The target, a NIPSNAP family containing protein, posed a problem of mixed chemistry. Its site brought together helices, strands and loops, with charged side chains, hydrophobic patches and exposed backbone close to one another. A binder that covers such a surface displaces water, so it must fit the nonpolar parts while offering new partners to the polar groups it buries.

The binder was a 126-residue nanobody (VHH). Every structure and binding effect described here was computed, and nothing was measured. Residues are numbered sequentially along each chain, without an antibody numbering scheme.

Target sequence: MKTIQLRTYTIVDGEFDAFLEWWKEWMPRVRAAAGFGIEFAYAVRESNQFVWAVSIEGDEAAFLELESTYMASEGRAEAFAGVPQRVAVSKVGFVEALA

Starting nanobody: QVQLVESGGGSVQAGGSLRLSCAASGNTSSISEVGWFRQAPGKEREGVAALSVGGGTTYYADSVKGRFTVSLDNAKNTVYLQMNSLKPEDTALYYCAAITKSGTGGRFEPEFYNYWGQGTQVTVSA

Structure prediction before any mutation:
């Protein structure tokens, strides 16, 4: 069973390229190390949005438990060290894959 | 690096009170804001209260205004969340989180808190 979480961010004006550079440097590696897969990641430059999805093999309860461990992890702390707030609004939720 | 440890969680009947503590260690002088978040089963993590360290300004989610108070003890490097008039819908894991590099992002956006604690459970029975 695969659980997929969609993450949609609106990025602060003027911060888009810096956000993408940081995301590419850190997120694939630290998410994989924590046990997440990345289903896709898209930069939507026209509207200053970044849309991506992370997944695990397991149910929603397992996902949320792993997410809590990840949020407090040393790996995440390293990735976010010195990183300013660049997301203005986020929307995060579980989704069902259709394709 | 900064480490955050929550404590003070427990079980209480509706209408009761609890005080949570968030003890900070490590490079604590770099902290500019501390926030409290909570996460109920099957729900997204949501912001509850925040305190700006420099100015002492506090912020609250509408659902907790008037019931919760955030405060800071600089001598102990500890932020408190006083929770009064607790309701069953306040049942959640409560996390503290810290920002060390301010930006123009939204307050209570979990993606930008640099450090997080492991959480402390609060259970409010009817």

In the starting model, the nanobody's third complementarity-determining region (CDR3) supplied most of the interface. Its framework also took part: R45 and W116 lay against target M71, Y95 hydrogen-bonded to target S68, and E44 met target V92 and the backbone of G93. Each round was compared with the template, meaning the best design up to that point.

Round 1 made Y115->F in CDR3, and predicted binding stayed about the same. The tyrosine had rested on target A77, and phenylalanine kept that contact while also reaching A81. The hydroxyl therefore seemed dispensable against these small nonpolar side chains. With no clear gain, the template kept Y115.

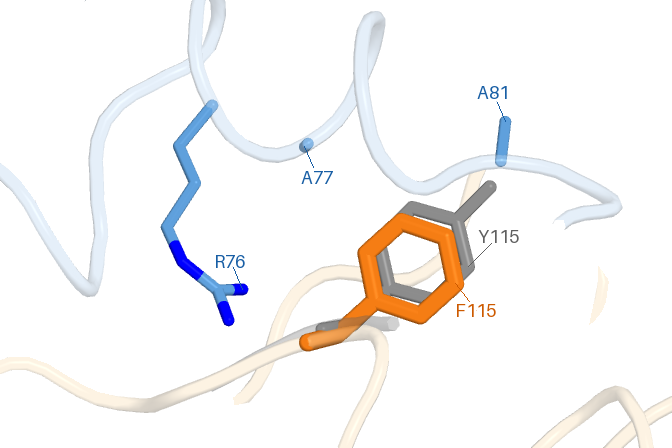
Y115->F beside target R76, A77 and A81, with the old side chain in gray, the new one in orange and target residues in blue. These views use one predicted model apiece and draw its polar contacts as dashes; the text counts only contacts that most of the models share.

Round 2 tried G103->Q in CDR3, which weakened predicted binding. The glycine backbone had hydrogen-bonded to target Q85, whereas the variant could not be placed reliably on the target. Glycine allows tight approaches and backbone angles that other residues resist, so a side chain may have disturbed this part of the loop.

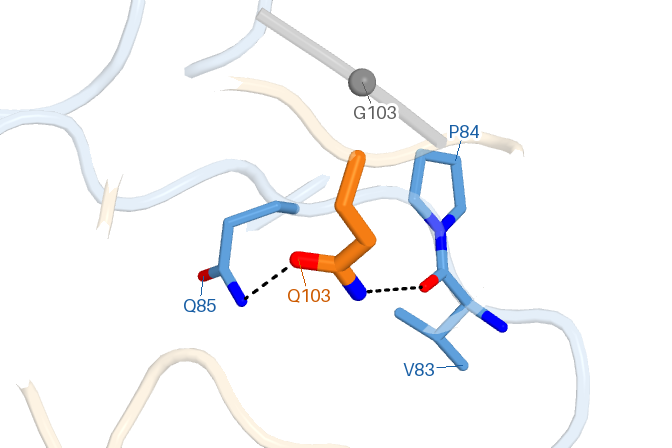
G103->Q with target V83, P84 and Q85.

In round 3, Y115->R gave weaker predicted binding. A flexible, positively charged side chain replaced the ring that had lain on target A77, and no dependable pose emerged. An alanine methyl group offers nothing to a charge, which may explain the loss.

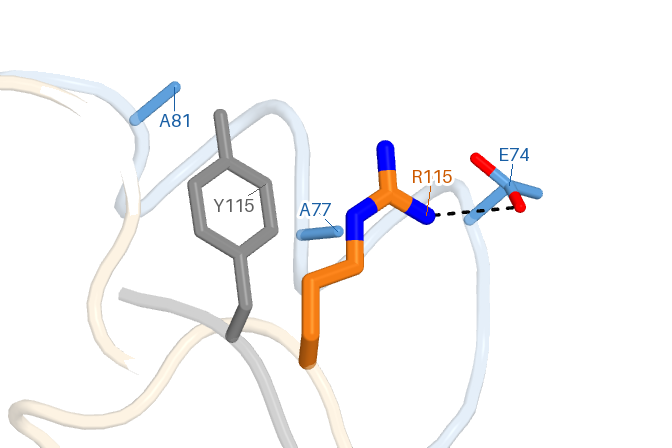
Y115->R with target E74, A77 and A81.

Round 4 introduced E111->Q in CDR3, and predicted binding weakened. The glutamate had formed a salt bridge with target R7, and had both hydrogen-bonded to and leaned on target Y9. Glutamine has nearly the same shape but no charge. Although the variant's contacts were uncertain, so small a change suggested that the negative charge mattered.

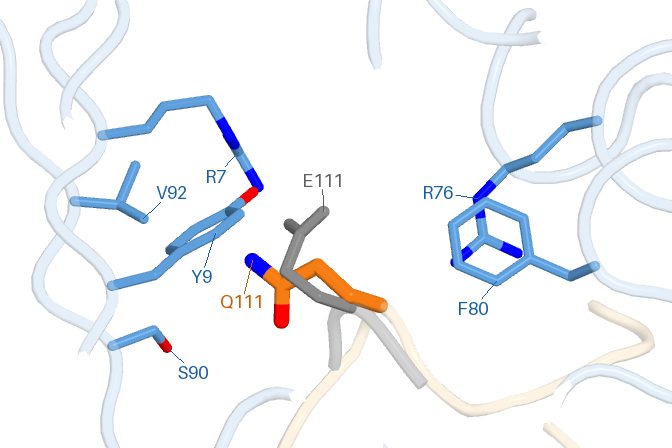
E111->Q among target R7, Y9, R76, F80, S90 and V92.

Round 5 combined S102->Y/Y115->L in CDR3, and the pair was predicted to bind more weakly. Binder S102 had only grazed target P84 and Q85, while Y115 had covered target A77. The model settled on no clear arrangement, so the cost of added bulk at 102 could not be separated from that of losing the ring at 115.

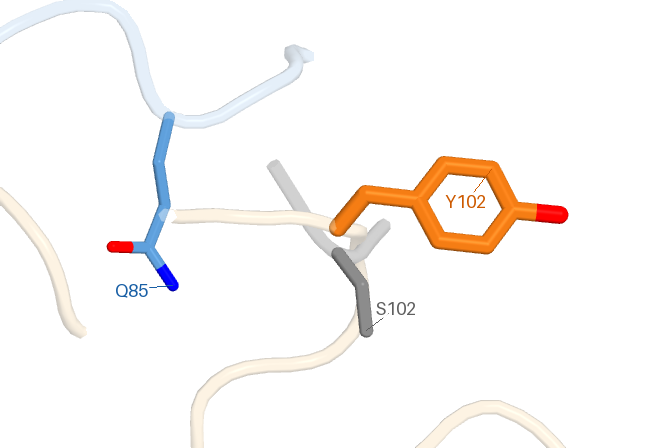
S102->Y beside target Q85.

With N114->H in round 6, predicted binding fell below the template's. This CDR3 asparagine had hydrogen-bonded to the backbone of target F80 and V83. Backbone partners demand precise distances and angles, which the larger histidine ring probably could not match, though its placement was unresolved.

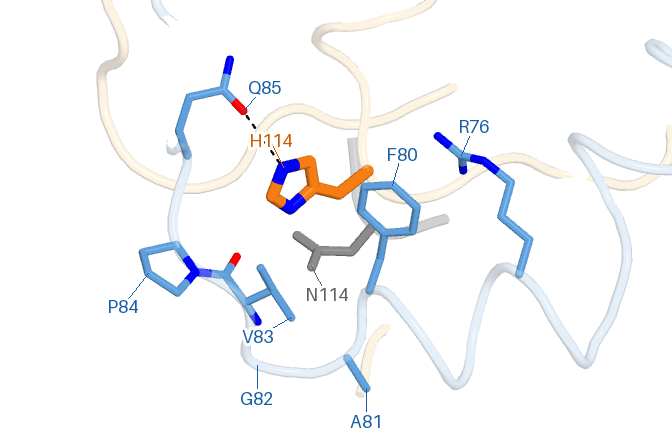
N114->H with target R76 and the stretch from F80 to Q85.

Round 7 tested I99->Q in CDR3, and the modelled binding was weaker. Isoleucine had pressed against target Q85, and the variant had no trustworthy pose. Glutamines can hydrogen-bond to each other, but a compact, branched nonpolar side chain may have supported this spot better.

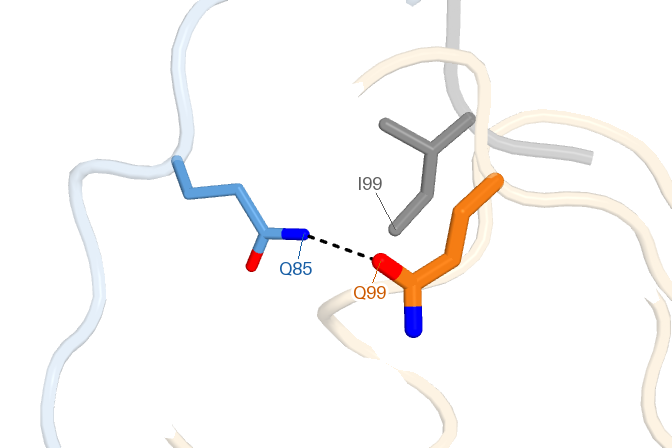
I99->Q beside target Q85.

Round 8 made F112->Y in CDR3 and weakened predicted binding. Phenylalanine had sat against target Q85 and V87, while the tyrosine variant could not be positioned with confidence. The only addition was a hydroxyl, which may have lacked either room or a polar partner.

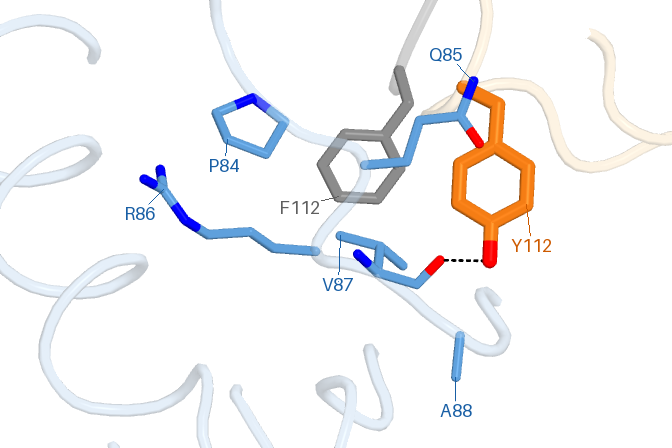
F112->Y with target P84, Q85, R86, V87 and A88.

In round 9, Y115->S led to weaker predicted binding. Serine removed the broad surface that had touched target A77, and the binding mode became uncertain. Since phenylalanine had been tolerated, the ring appeared to be the useful part of the tyrosine. The starting design remained the template.

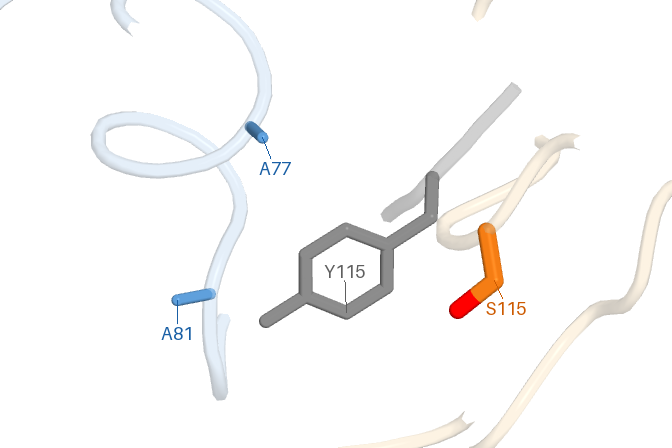
Y115->S with target A77 and A81.

Round 10 tried S102->R, which strengthened predicted binding. Serine had brushed target P84 and Q85, and arginine only brushed Q85. Elsewhere, binder Q1 came to rest on target A77, while binder I99 lost its contact with target Q85. These contacts did not readily explain the gain, and the arginine showed no salt bridge. The R102 variant became the template.

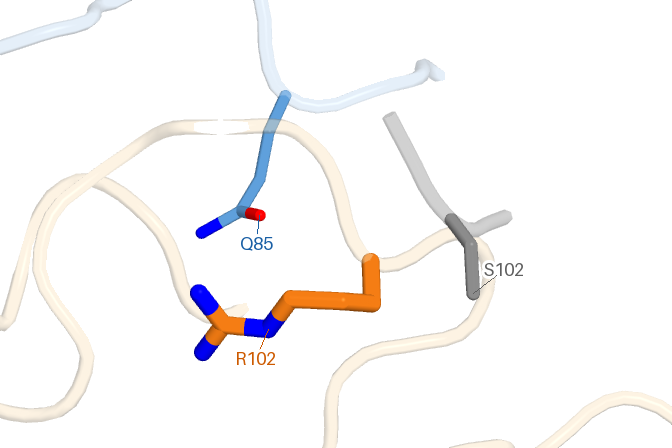
S102->R beside target Q85.

Round 11 introduced E111->D and left predicted binding essentially unchanged. The shorter aspartate preserved the salt bridge to target R7 and the hydrogen bond and packing with Y9, and its backbone added a hydrogen bond to target R76. Set beside the glutamine result, this suggested that charge counted for more than length. The template retained E111.

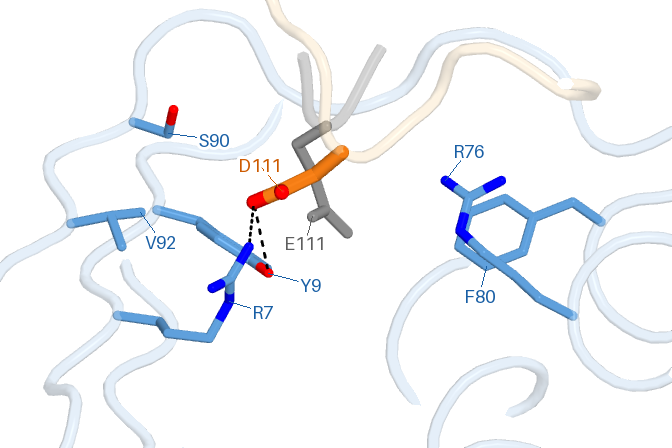
E111->D among target R7, Y9, R76, F80, S90 and V92.

After G103->S in round 12, predicted binding was weaker. The backbone hydrogen bond to target Q85 gave way to a glancing contact, and new packing of binder Y95 against target S68 evidently did not compensate. Both a small and a long side chain had now fared worse, consistent with a need for glycine's flexibility or size.

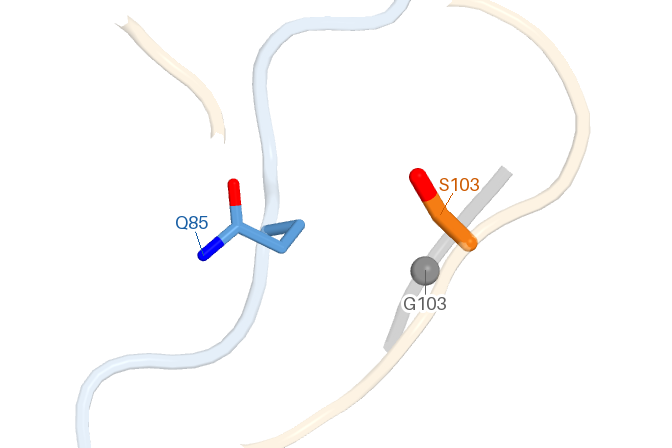
G103->S beside target Q85.

Round 13 made G105->N in CDR3, and the variant was expected to bind more weakly. Glycine had skimmed target Q85, V87 and A88, and asparagine did likewise while just reaching V12. Such faint contacts left the loss unexplained, though strain in the loop was one possibility.

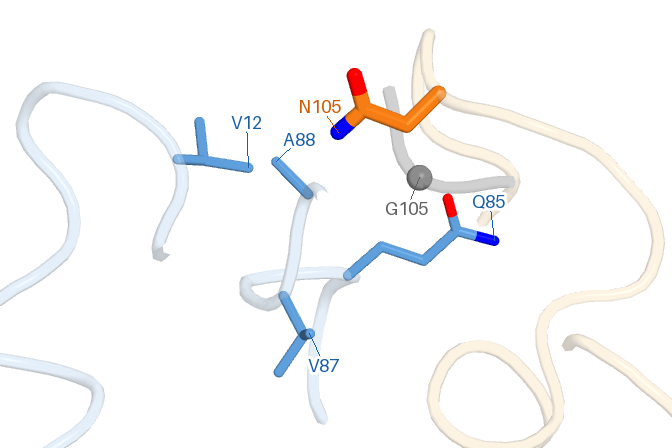
G105->N with target V12, Q85, V87 and A88.

Round 14 paired E111->R/F112->M, and predicted binding became far weaker. In the template, E111 had engaged target R7 and Y9, and F112 had lain across target Q85, V87, A88 and V89. The variant yielded no reliable complex. Reversing the charge beside target R7 plausibly turned attraction into repulsion, but the methionine's share of the loss was unknown.

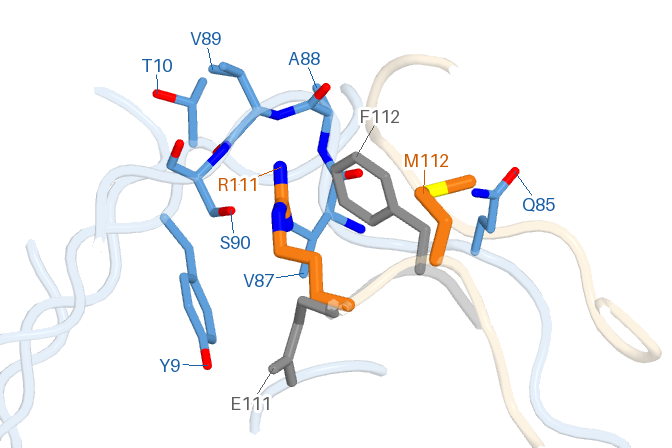
E111->R/F112->M laid onto the template's pose, with target Y9, T10, Q85 and V87 to S90.

Round 15 combined G54->D/R102->S, with weaker predicted binding as the result. Binder G54, in CDR2, had made no lasting contact with the target, and R102 had scarcely touched target Q85. The new pose was uncertain. Undoing the substitution from round 10 could have accounted for the decline, so little could be concluded about aspartate at 54.

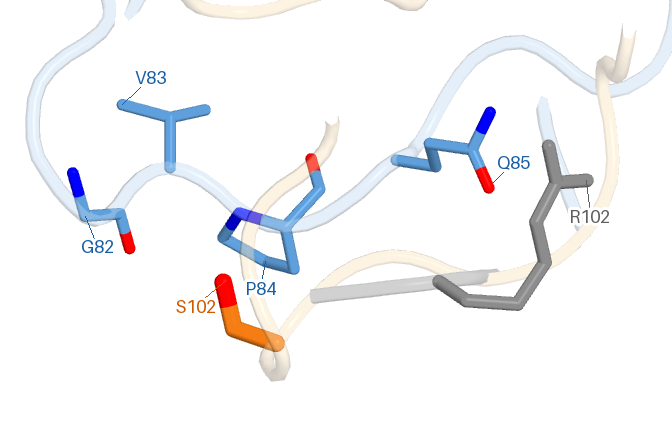
R102->S laid onto the template's pose, with target G82, V83, P84 and Q85.

In round 16, Y115->Q weakened predicted binding. In this template the tyrosine had covered target A77 and A81, and the glutamine variant found no well-defined placement. Like arginine and serine, a polar amide seemed a poor replacement for an aromatic face against the alanines.

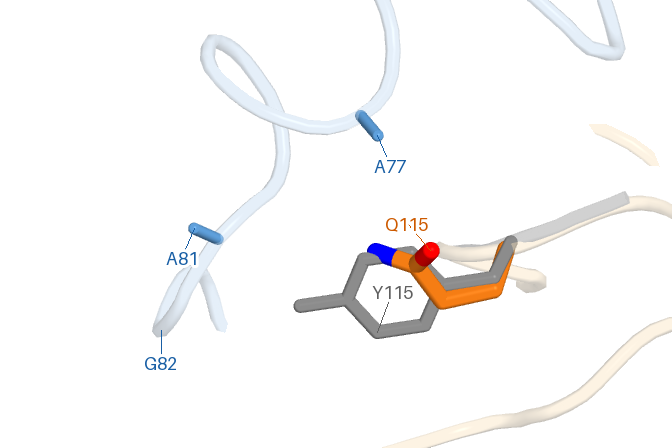
Y115->Q with target A77, A81 and G82.

Round 17 paired E109->D/F112->L in CDR3, and predicted binding became far stronger. Binder E109 had hydrogen-bonded to target S90. Aspartate kept that bond, packed against the serine and formed a salt bridge with target R7. Leucine held on to target Q85 and V87 but gave up phenylalanine's contacts with A88 and V89.

The nanobody also shifted on the target. Binder E111 lost its salt bridge to target R7, binder Q1 left target A77, and the backbone of binder N114 lost a hydrogen bond to target R76. Framework E44 settled against target L64 and F94, although this brought it near the like charge of target E60. The smaller side chains may have allowed a better overall seating, but neither was tested alone, so the credit belonged to the pair. Both were carried forward.

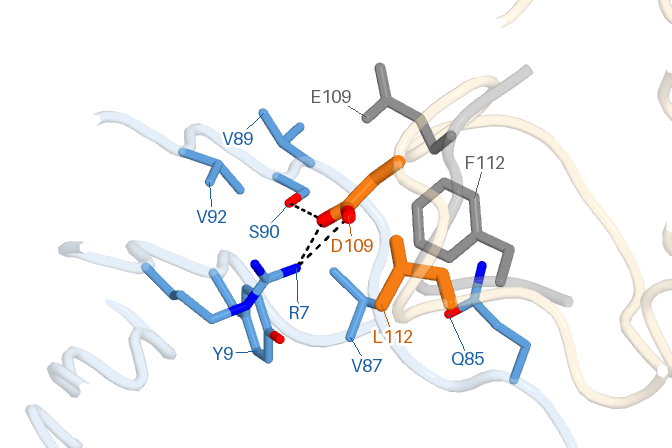
E109->D/F112->L with target R7, Y9, Q85, V87, V89, S90 and V92.

The best design overall carried S102->R/E109->D/F112->L. Its predicted binding was far stronger than that of the starting nanobody, and its interface was modelled with confidence.

Final nanobody: QVQLVESGGGSVQAGGSLRLSCAASGNTSSISEVGWFRQAPGKEREGVAALSVGGGTTYYADSVKGRFTVSLDNAKNTVYLQMNSLKPEDTALYYCAAITKRGTGGRFDPELYNYWGQGTQVTVSA

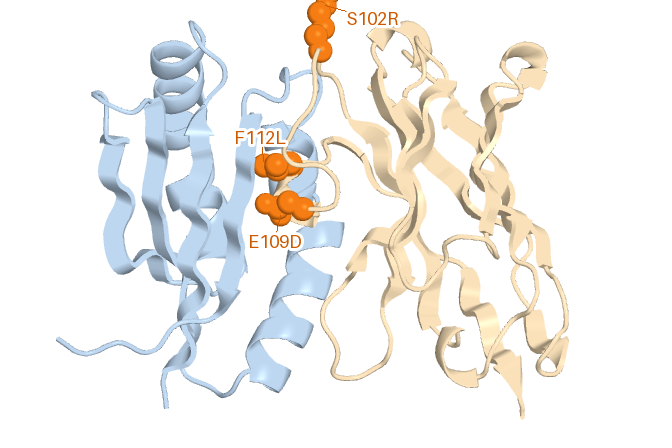
The whole final complex, with the target in pale blue, the binder in pale orange and the side chains that differ from the start as orange spheres.

Taken together, the predictions favored acidic CDR3 side chains facing the target's arginines. In the final model, binder D109 paired with target R7, while binder E111 formed salt bridges with target R31 and R76 and hydrogen-bonded to Y70. Polar contacts with the target's backbone accompanied them: binder N114 reached F80 and V83, binder T100 reached V83, and binder Y115 reached G82. The backbone of binder Y113 bonded to target R76, and framework Q39 to target S68.

For packing, the predictions favored isoleucine at binder position 99 against target Q85, a nonpolar side chain at 112 against target Q85 and V87 (best as leucine together with D109), and an aromatic ring at 115 against target A81. Framework W116 rested on target M71 in both the starting and final models, though it was never varied. Arginine was preferred at binder position 102, for reasons the contacts left unclear, and glycine at 103 and 105. The changes to avoid, on these predictions, were removing the negative charge at 111, adding a hydroxyl to the ring at 112, putting glutamine at 99 or histidine at 114, trading the ring at 115 for a polar or charged side chain, and giving side chains to those loop glycines.